The target is the HTH APSES-type domain of Bouquet formation protein 4 from Schizosaccharomyces pombe. Its site is a largely helical surface where acidic side chains lie among aromatic and aliphatic ones.

Target sequence: EFPDGPATFVRLKCTNPESKVPHFLMRMAKDSSISATSMFRSAFPKATQEEEDLEMRWIRDNLNPIEDKRVAGLWVPPADALALAKDYSMTPFINALLEASSTPSTYATP

The binder is a nanobody, numbered sequentially along its chain, which starts as: DVQLVESGGGLVQPGGSLRLSCAASGFTFSDYNMSWFRQAPGKEREFIGAITAERGRIYYAVSEKGRFTISRDNSKNTLYLQMNSLRPEDTAVYYCAAHRGPLFSISASEWDYWGQGTLVTVSS

Structure prediction before any mutation:
Amino acid sequence: EFPDGPATFVRLKCTNPESKVPHFLMRMAKDSSISATSMFRSAFPKATQEEEDLEMRWIRDNLNPIEDKRVAGLWVPPADALALAKDYSMTPFINALLEASSTPSTYATP
Amino acid sequence: DVQLVESGGGLVQPGGSLRLSCAASGFTFSDYNMSWFRQAPGKEREFIGAITAERGRIYYAVSEKGRFTISRDNSKNTLYLQMNSLRPEDTAVYYCAAHRGPLFSISASEWDYWGQGTLVTVSS
């Protein structure tokens, strides 16, 4: 059981020109950590699960992911998200997500 | 014209080491992600690992057990594969490949340029 209850997120809707399908980038309101999993899937919608797993392993080995059992996916602090944003060509989206006003949103954790 | 030329293959005993090189020409080497694949007799090409252009991030196939090291030297337009503790199952033709993009792919079909391959035989 989590002492703060369900996790609260800030979402940013973006449309990848390649896929034309909207994708959501996710930031935790509490500590501004950003879902690297959501970033990767938004940037590379055609990537296979094996490619995603290799990237998540790279992130675990080379960056400082945050462990939070309430939420699925791999989350990173803002500095690491900005480093990934350069690699994924997503810098304006991550800047916007970090600057967004928090409006509390409650999700059931997976 | 883009060219990738592998070298350094040969016959080696189990437990030995080899260093493969891939000399690149015809493109701005530092702008391209580079990878190694291999193809054993009767098998499809298998991803070994990649090193990206941006920041030189290195990825290894899930099956890789730490015996191989990928590096690049942009001043020499050369990609390297150091192979240690070689085993007979490492016998294959080794290929380098290049692709321009923001990240890598493990699928051979996503790589734009290929070398001709260099044969590595691991046998007593």
């Amino acid at each position: 059981e989590f002492p703060d209850g369900p996790a609260t997120f800030v979402r940013l809707k973006c449309t990848n020109p390649e896929s034309k399908v909207p994708h959501f980038l996710m930031r935790m309101a509490k500590d501004s950590s950003i879902s690297a999993t959501s970033m990767f899937r938004s940037a590379f919608p055609k990537a296979t699960q094996e490619e995603e797993d290799l990237e998540m392993r790279w992130i675990r080995d080379n960056l400082n992911p945050i462990e939070d059992k309430r939420v699925a996916g791999l989350w990173v602090p803002p500095a690491d998200a900005l480093a990934l944003a350069k690699d994924y060509s997503m810098t304006p989206f991550i800047n916007a997500l970090l600057e967004a006003s928090s409006t509390p949103s409650t999700y059931a954790t997976p | 014209d883009v060219q990738l030329v592998e070298s350094g293959g040969g016959l080696v005993q189990p437990g030995g080491s080899l260093r493969l090189s891939c000399a690149a020409s015809g493109f701005t080497f530092s702008d391209y992600n580079m990878s190694w694949f291999r193809q054993a007799p009767g098998k499809e090409r298998e991803f070994i690992g990649a090193i990206t252009a941006e920041r030189g991030r290195i990825y290894y196939a899930v099956s890789e057990k730490g015996r191989f090291t990928i590096s690049r030297d942009n001043s020499k337009n050369t990609l390297y594969l150091q192979m240690n503790s070689l085993r007979p199952e490492d016998t294959a033709v080794y290929y380098c490949a290049a692709h321009r993009g923001p990240l890598f792919s493990i699928s051979a079909s996503e790589w734009d340029y290929w070398g001709q391959g260099t044969l590595v035989t691991v046998s007593s």

All structures and effects described here come from computation, not from experiment.

## Step 1: Smaller side chains in CDR3

In mutant L103N/I106A, predicted target binding is diminished relative to the starting design. Binder Asn103 still meets target Phe44. Binder Ala106 keeps its packing and backbone hydrogen bond with target Glu51 but loses isoleucine's contact with Glu50. Reduced nonpolar surface at either position may be responsible.

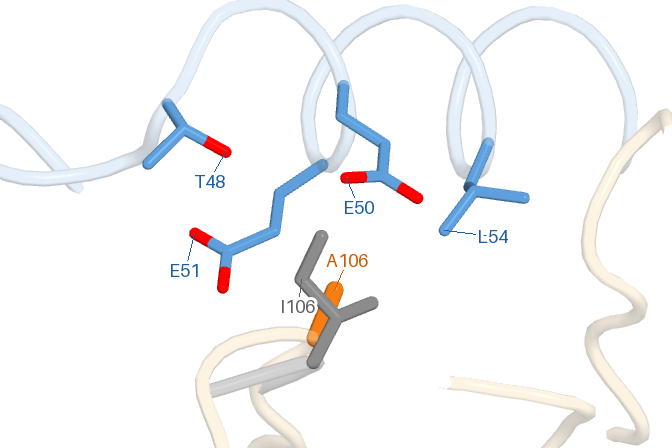
I106A near target Glu50, Glu51 and Leu54, with the old side chain gray, the new one orange and target residues blue. Here and below, any dashes link polar atoms that lie close in one sampled model; the discussion ignores those that don't recur across predictions.

## Step 2: Three CDR3 positions

Introduced into the binder, L103M, F104V and S107D compromise the predicted affinity. Binder Met103 adds target Phe40 to its contacts, but Val104 loses phenylalanine's hold on target Leu54, a plausible cost of shortening. Binder position 107 remains peripheral.

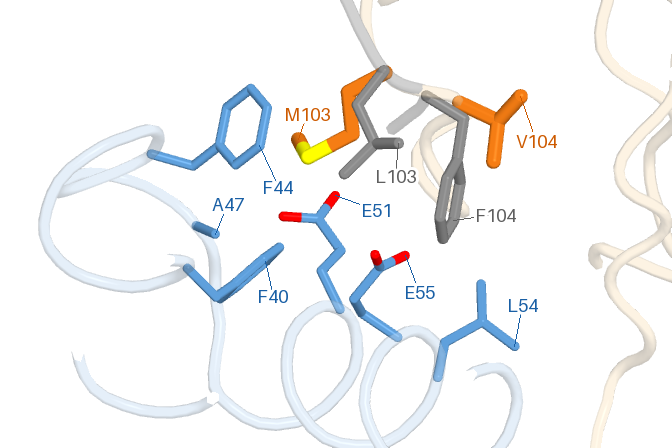
L103M and F104V near target Phe40, Phe44 and Leu54.

## Step 3: Across CDR2 and CDR3

All told, the R57L/F104I/S105N variant is predicted to bind far more weakly, and it cannot be placed reliably. In the current lead, CDR2 Arg57 forms salt bridges with target Glu55 and Asp87 and rests against Trp58. Removing it is the likeliest cause, although the CDR3 changes also alter residues touching target Leu54 and Glu51.

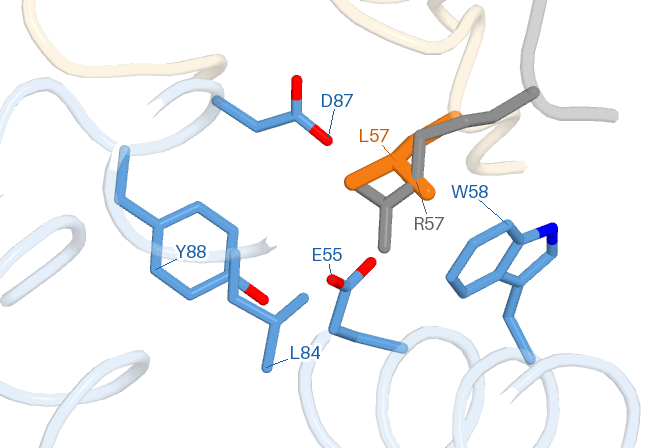
R57L near target Glu55, Trp58 and Asp87.

## Step 4: Tyrosine at 57

In this model, R57Y appears to leave the binder far worse at binding the target. Again no dependable pose emerges. Tyrosine offers packing and hydrogen bonding but no positive charge, which suggests that the target's acidic pair needs a cation here.

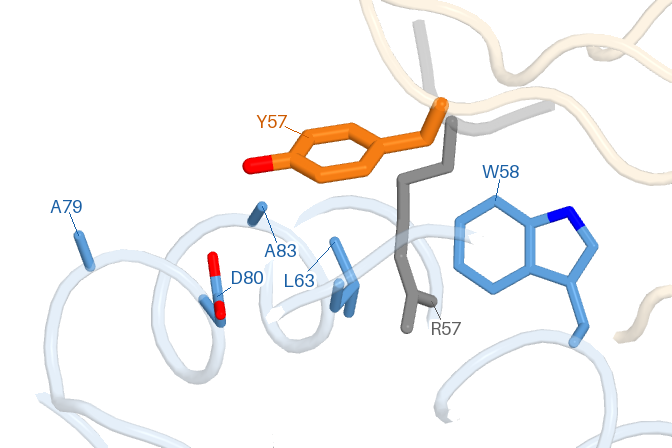
R57Y, with the old binder laid onto the new pose, near target Trp58, Leu63 and Ala83.

## Step 5: Arginine at 105

The S105R variant's predicted binding slightly outperforms that of the current lead. CDR3 Ser105 hydrogen-bonds to target Glu51, whereas arginine lies against that residue and forms a salt bridge, probably a better match for the carboxylate. S105R is carried forward.

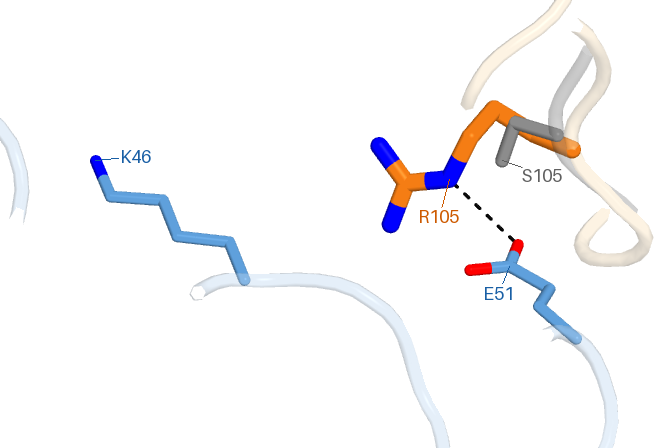
S105R near target Lys46 and Glu51.

## Step 6: Redistributing charge

Against the current lead, R55V/Y59H/L103R likely ties on predicted binding. Binder Arg103 gains a salt bridge to target Glu55. In CDR2, however, Val55 gives up the bridge to target Asp87, and His59 loses tyrosine's packing against target Glu55 and Trp58. Gains and losses may cancel, and none of the changes is kept.

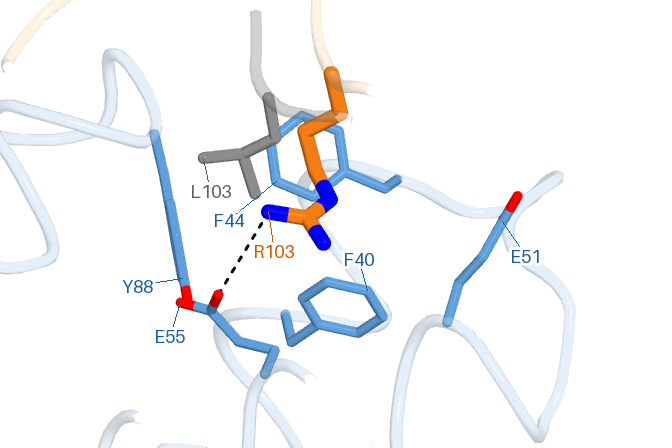
L103R near target Phe40, Phe44 and Glu55.

## Step 7: Threonine at 58, phenylalanine at 103

In mutant I58T/L103F, computed target binding is preserved. Binder Thr58 makes a backbone hydrogen bond with target Trp58, which isoleucine only grazes. Binder Phe103 exchanges target Phe40 for Glu55, Asp87 and Tyr88. Packing around target Leu54 recedes, perhaps offsetting these gains, and the current lead stands.

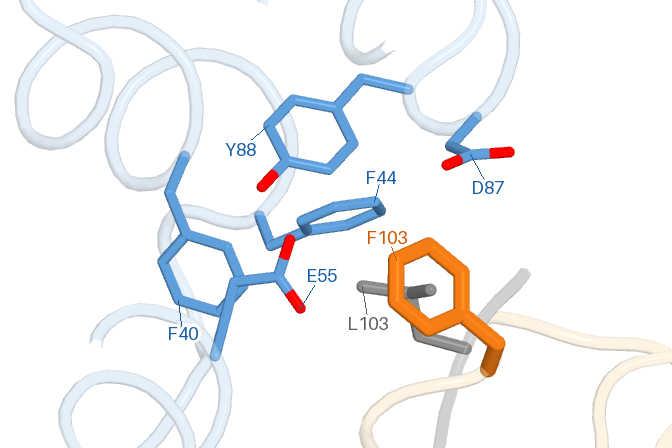
L103F near target Phe44, Asp87 and Tyr88.

## Step 8: Leucine at 104

Introduced alone, F104L conserves the predicted affinity and is not adopted. Leucine gives up the ring's packing against target Glu51 and Leu54, but binder framework residue Phe47 now reaches that leucine and may compensate.

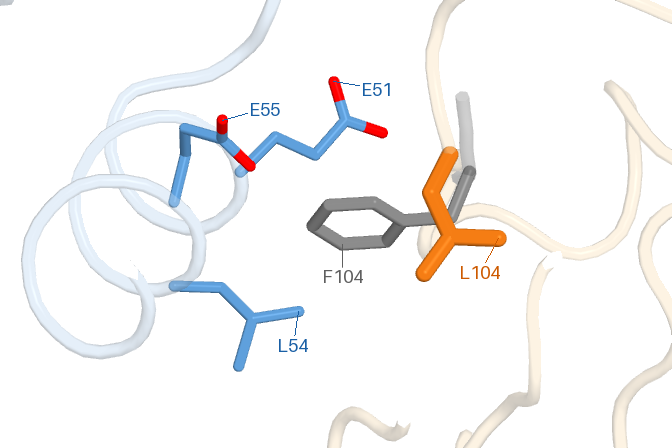
F104L near target Glu51, Leu54 and Glu55.

## Step 9: Phenylalanine at 103 alone

All told, the L103F variant is expected to bind no differently and is set aside. The ring keeps leucine's contacts with target Phe40 and Phe44 and adds Glu55, while binder Pro102 loses target Phe44. The extra bulk seems merely to redistribute packing.

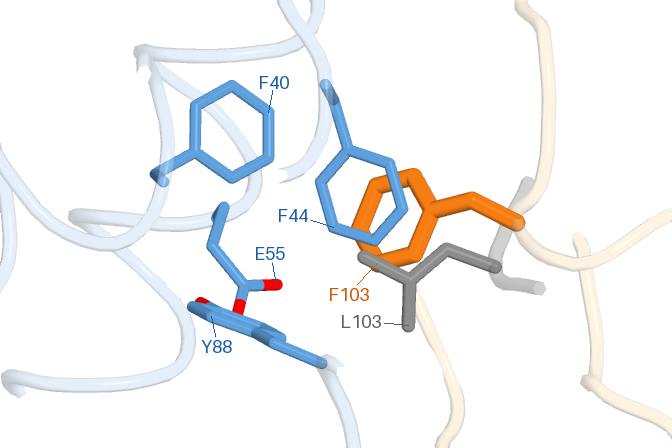
L103F near target Phe40, Phe44 and Glu55.

## Step 10: Threonine at 58, leucine at 104

In this model, I58T with F104L appears to leave the binder better at binding the target. Binder Thr58 and Tyr60 gain backbone hydrogen bonds with target Trp58 and Arg57, respectively. Binder Leu104 only skims the surface, while framework Phe47 covers target Leu54. Since F104L alone ties, I58T seems to supply the gain in this setting, though it brings none alongside L103F. Both changes are carried forward.

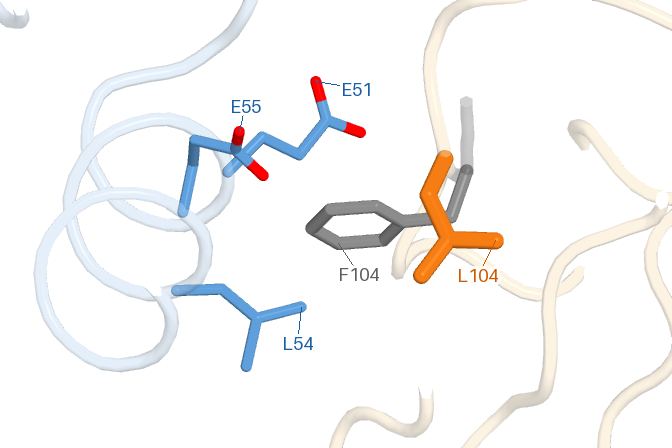
F104L beside target Glu51, Leu54 and Glu55.

## Step 11: Three aromatic residues

The R57Y/T58W/P102F variant's predicted binding falls far below that of the current lead. Its pose is too uncertain for new contacts to be read. Losing the salt bridges of binder Arg57 could suffice, as step 4 suggests, so the other changes cannot be judged.

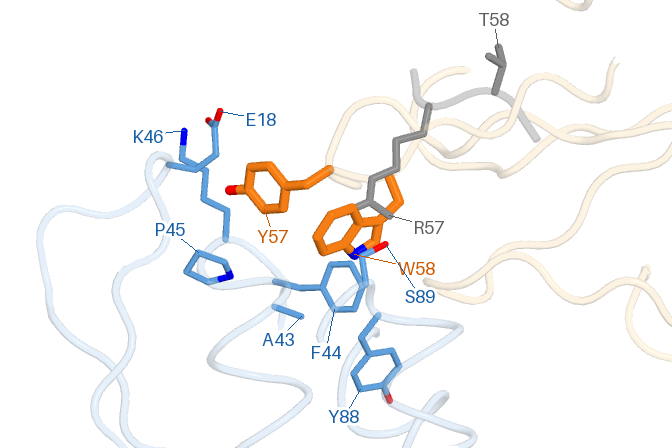
R57Y and T58W, with the old binder laid onto the new pose, near target Phe44, Lys46 and Tyr88.

## Step 12: Position 103 in a new setting

Against the current lead, L103F likely loses on predicted binding. The ring adds target Glu51 to leucine's contacts, but binder Arg55 loses its salt bridge to target Asp87, and binder Pro102 leaves target Phe44. The same change ties in step 9, so its effect apparently depends on the surrounding sequence.

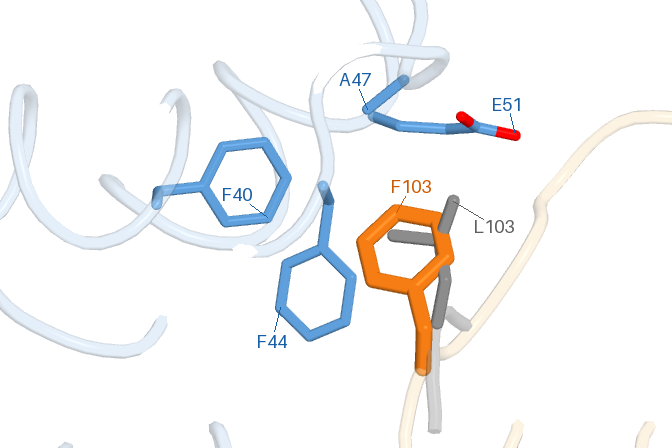
L103F near target Phe40, Phe44, Ala47 and Glu51.

## Step 13: Two leucines and a glutamate

In mutant R55L/I106L/S109E, modelled target binding is diminished. The pose shifts, with binder Leu55 settling against target Trp58, Leu63, Ala83 and Leu84. The salt bridges to target Asp87 vanish, and neither Leu106 nor Glu109 of the binder holds a stable contact. The new nonpolar packing seems not to repay these losses.

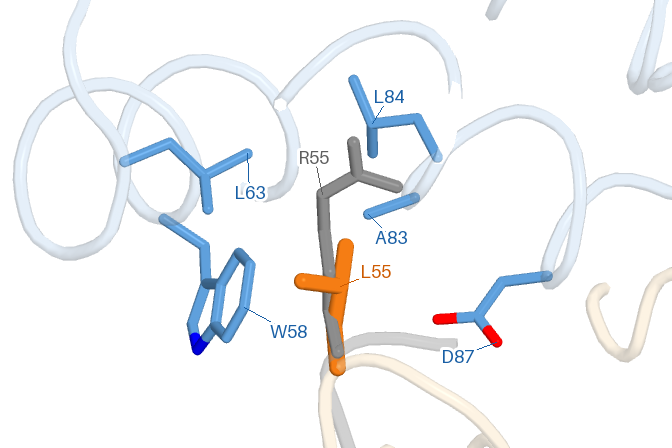
R55L, with the old binder laid onto the new pose, near target Trp58, Leu84 and Asp87.

## Step 14: Leucine at 106 alone

Introduced into the binder, I106L gives a predicted affinity that is conserved, and the current lead stays. Like isoleucine, leucine lies against target Glu50, Glu51 and Leu54 and keeps the backbone hydrogen bond to Glu51. This change alone therefore does not explain step 13.

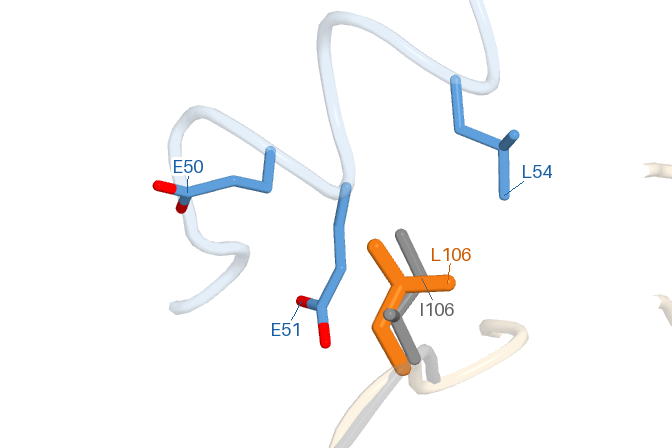
I106L near target Glu50, Glu51 and Leu54.

## Step 15: Charge reversal and added bulk

All told, the E54K/P102L/I106Y variant is predicted to bind far more weakly. CDR2 Lys54 gains hydrogen bonds to target Lys86 and Ser89, and binder Leu102 still meets target Phe44. Binder Tyr106, however, loses both the packing and the backbone bond with target Glu51. Its ring may be too large, though no variant isolates it.

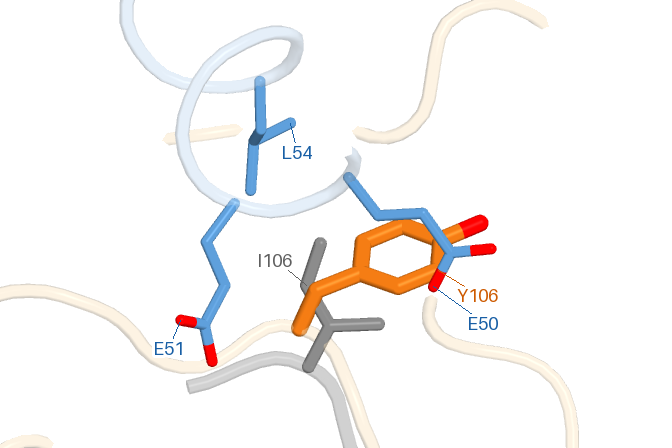
I106Y near target Glu50, Glu51 and Leu54.

## Step 16: Nonpolar exchanges in CDR3

In this model, L103F, L104I and I106L appear to leave the binder slightly better at binding the target, and all are kept. Binder Ile104 sits against target Leu54, which leucine only brushes. Binder Phe103 trades target Phe40 for Glu51, and binder Leu106 preserves its position's contacts. Singly, L103F loses and I106L ties in this background, so the gain may come from Ile104 or from the combined fit.

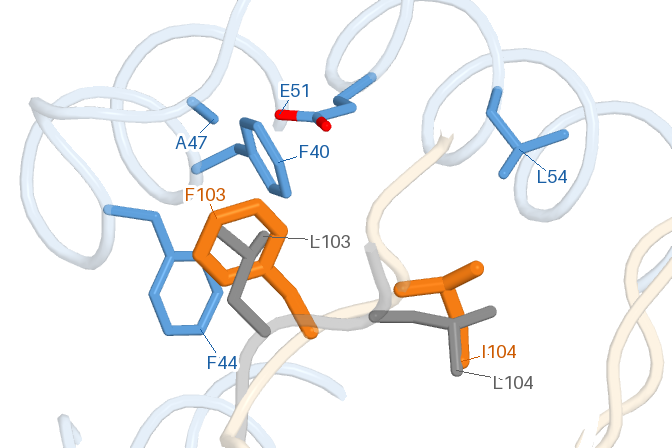
L103F and L104I near target Phe44, Ala47, Glu51 and Leu54.

## What the target asks of a binder

The best design overall comes from step 16 and carries I58T, L103F, F104I, S105R and I106L relative to the start. It is predicted to bind far better than the starting design, with moderate confidence in the modelled interface.

Final sequence: DVQLVESGGGLVQPGGSLRLSCAASGFTFSDYNMSWFRQAPGKEREFIGAITAERGRTYYAVSEKGRFTISRDNSKNTLYLQMNSLRPEDTAVYYCAAHRGPFIRLSASEWDYWGQGTLVTVSS

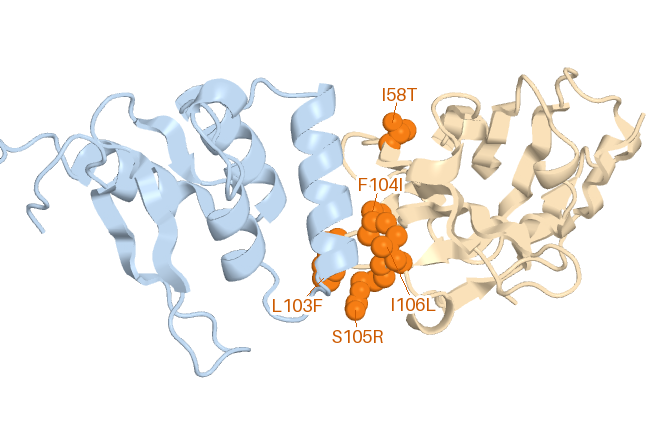
The final complex, with the target pale blue, the binder pale orange and side chains that differ from the start as orange spheres.

The predictions favor arginines facing the target's acids. Binder Arg57, bridging target Glu55 and Asp87, has the clearest support, while binder Arg55 pairs with target Asp87 and binder Arg105 with target Glu51. Nearby, binder Tyr59 covers target Leu54, Glu55 and Trp58, and a threonine at binder position 58 accompanies backbone hydrogen bonding to that helix.

In CDR3, the predictions favor nonpolar side chains chosen as a set: Pro102 and leucine or phenylalanine at 103 against target Phe44, isoleucine at 104 against target Leu54, and leucine or isoleucine at 106 with its backbone bonded to target Glu51. They disfavor replacing binder Arg57 with a neutral residue, and they count against combinations that put alanine or tyrosine at binder position 106 or give up the salt bridges to target Asp87.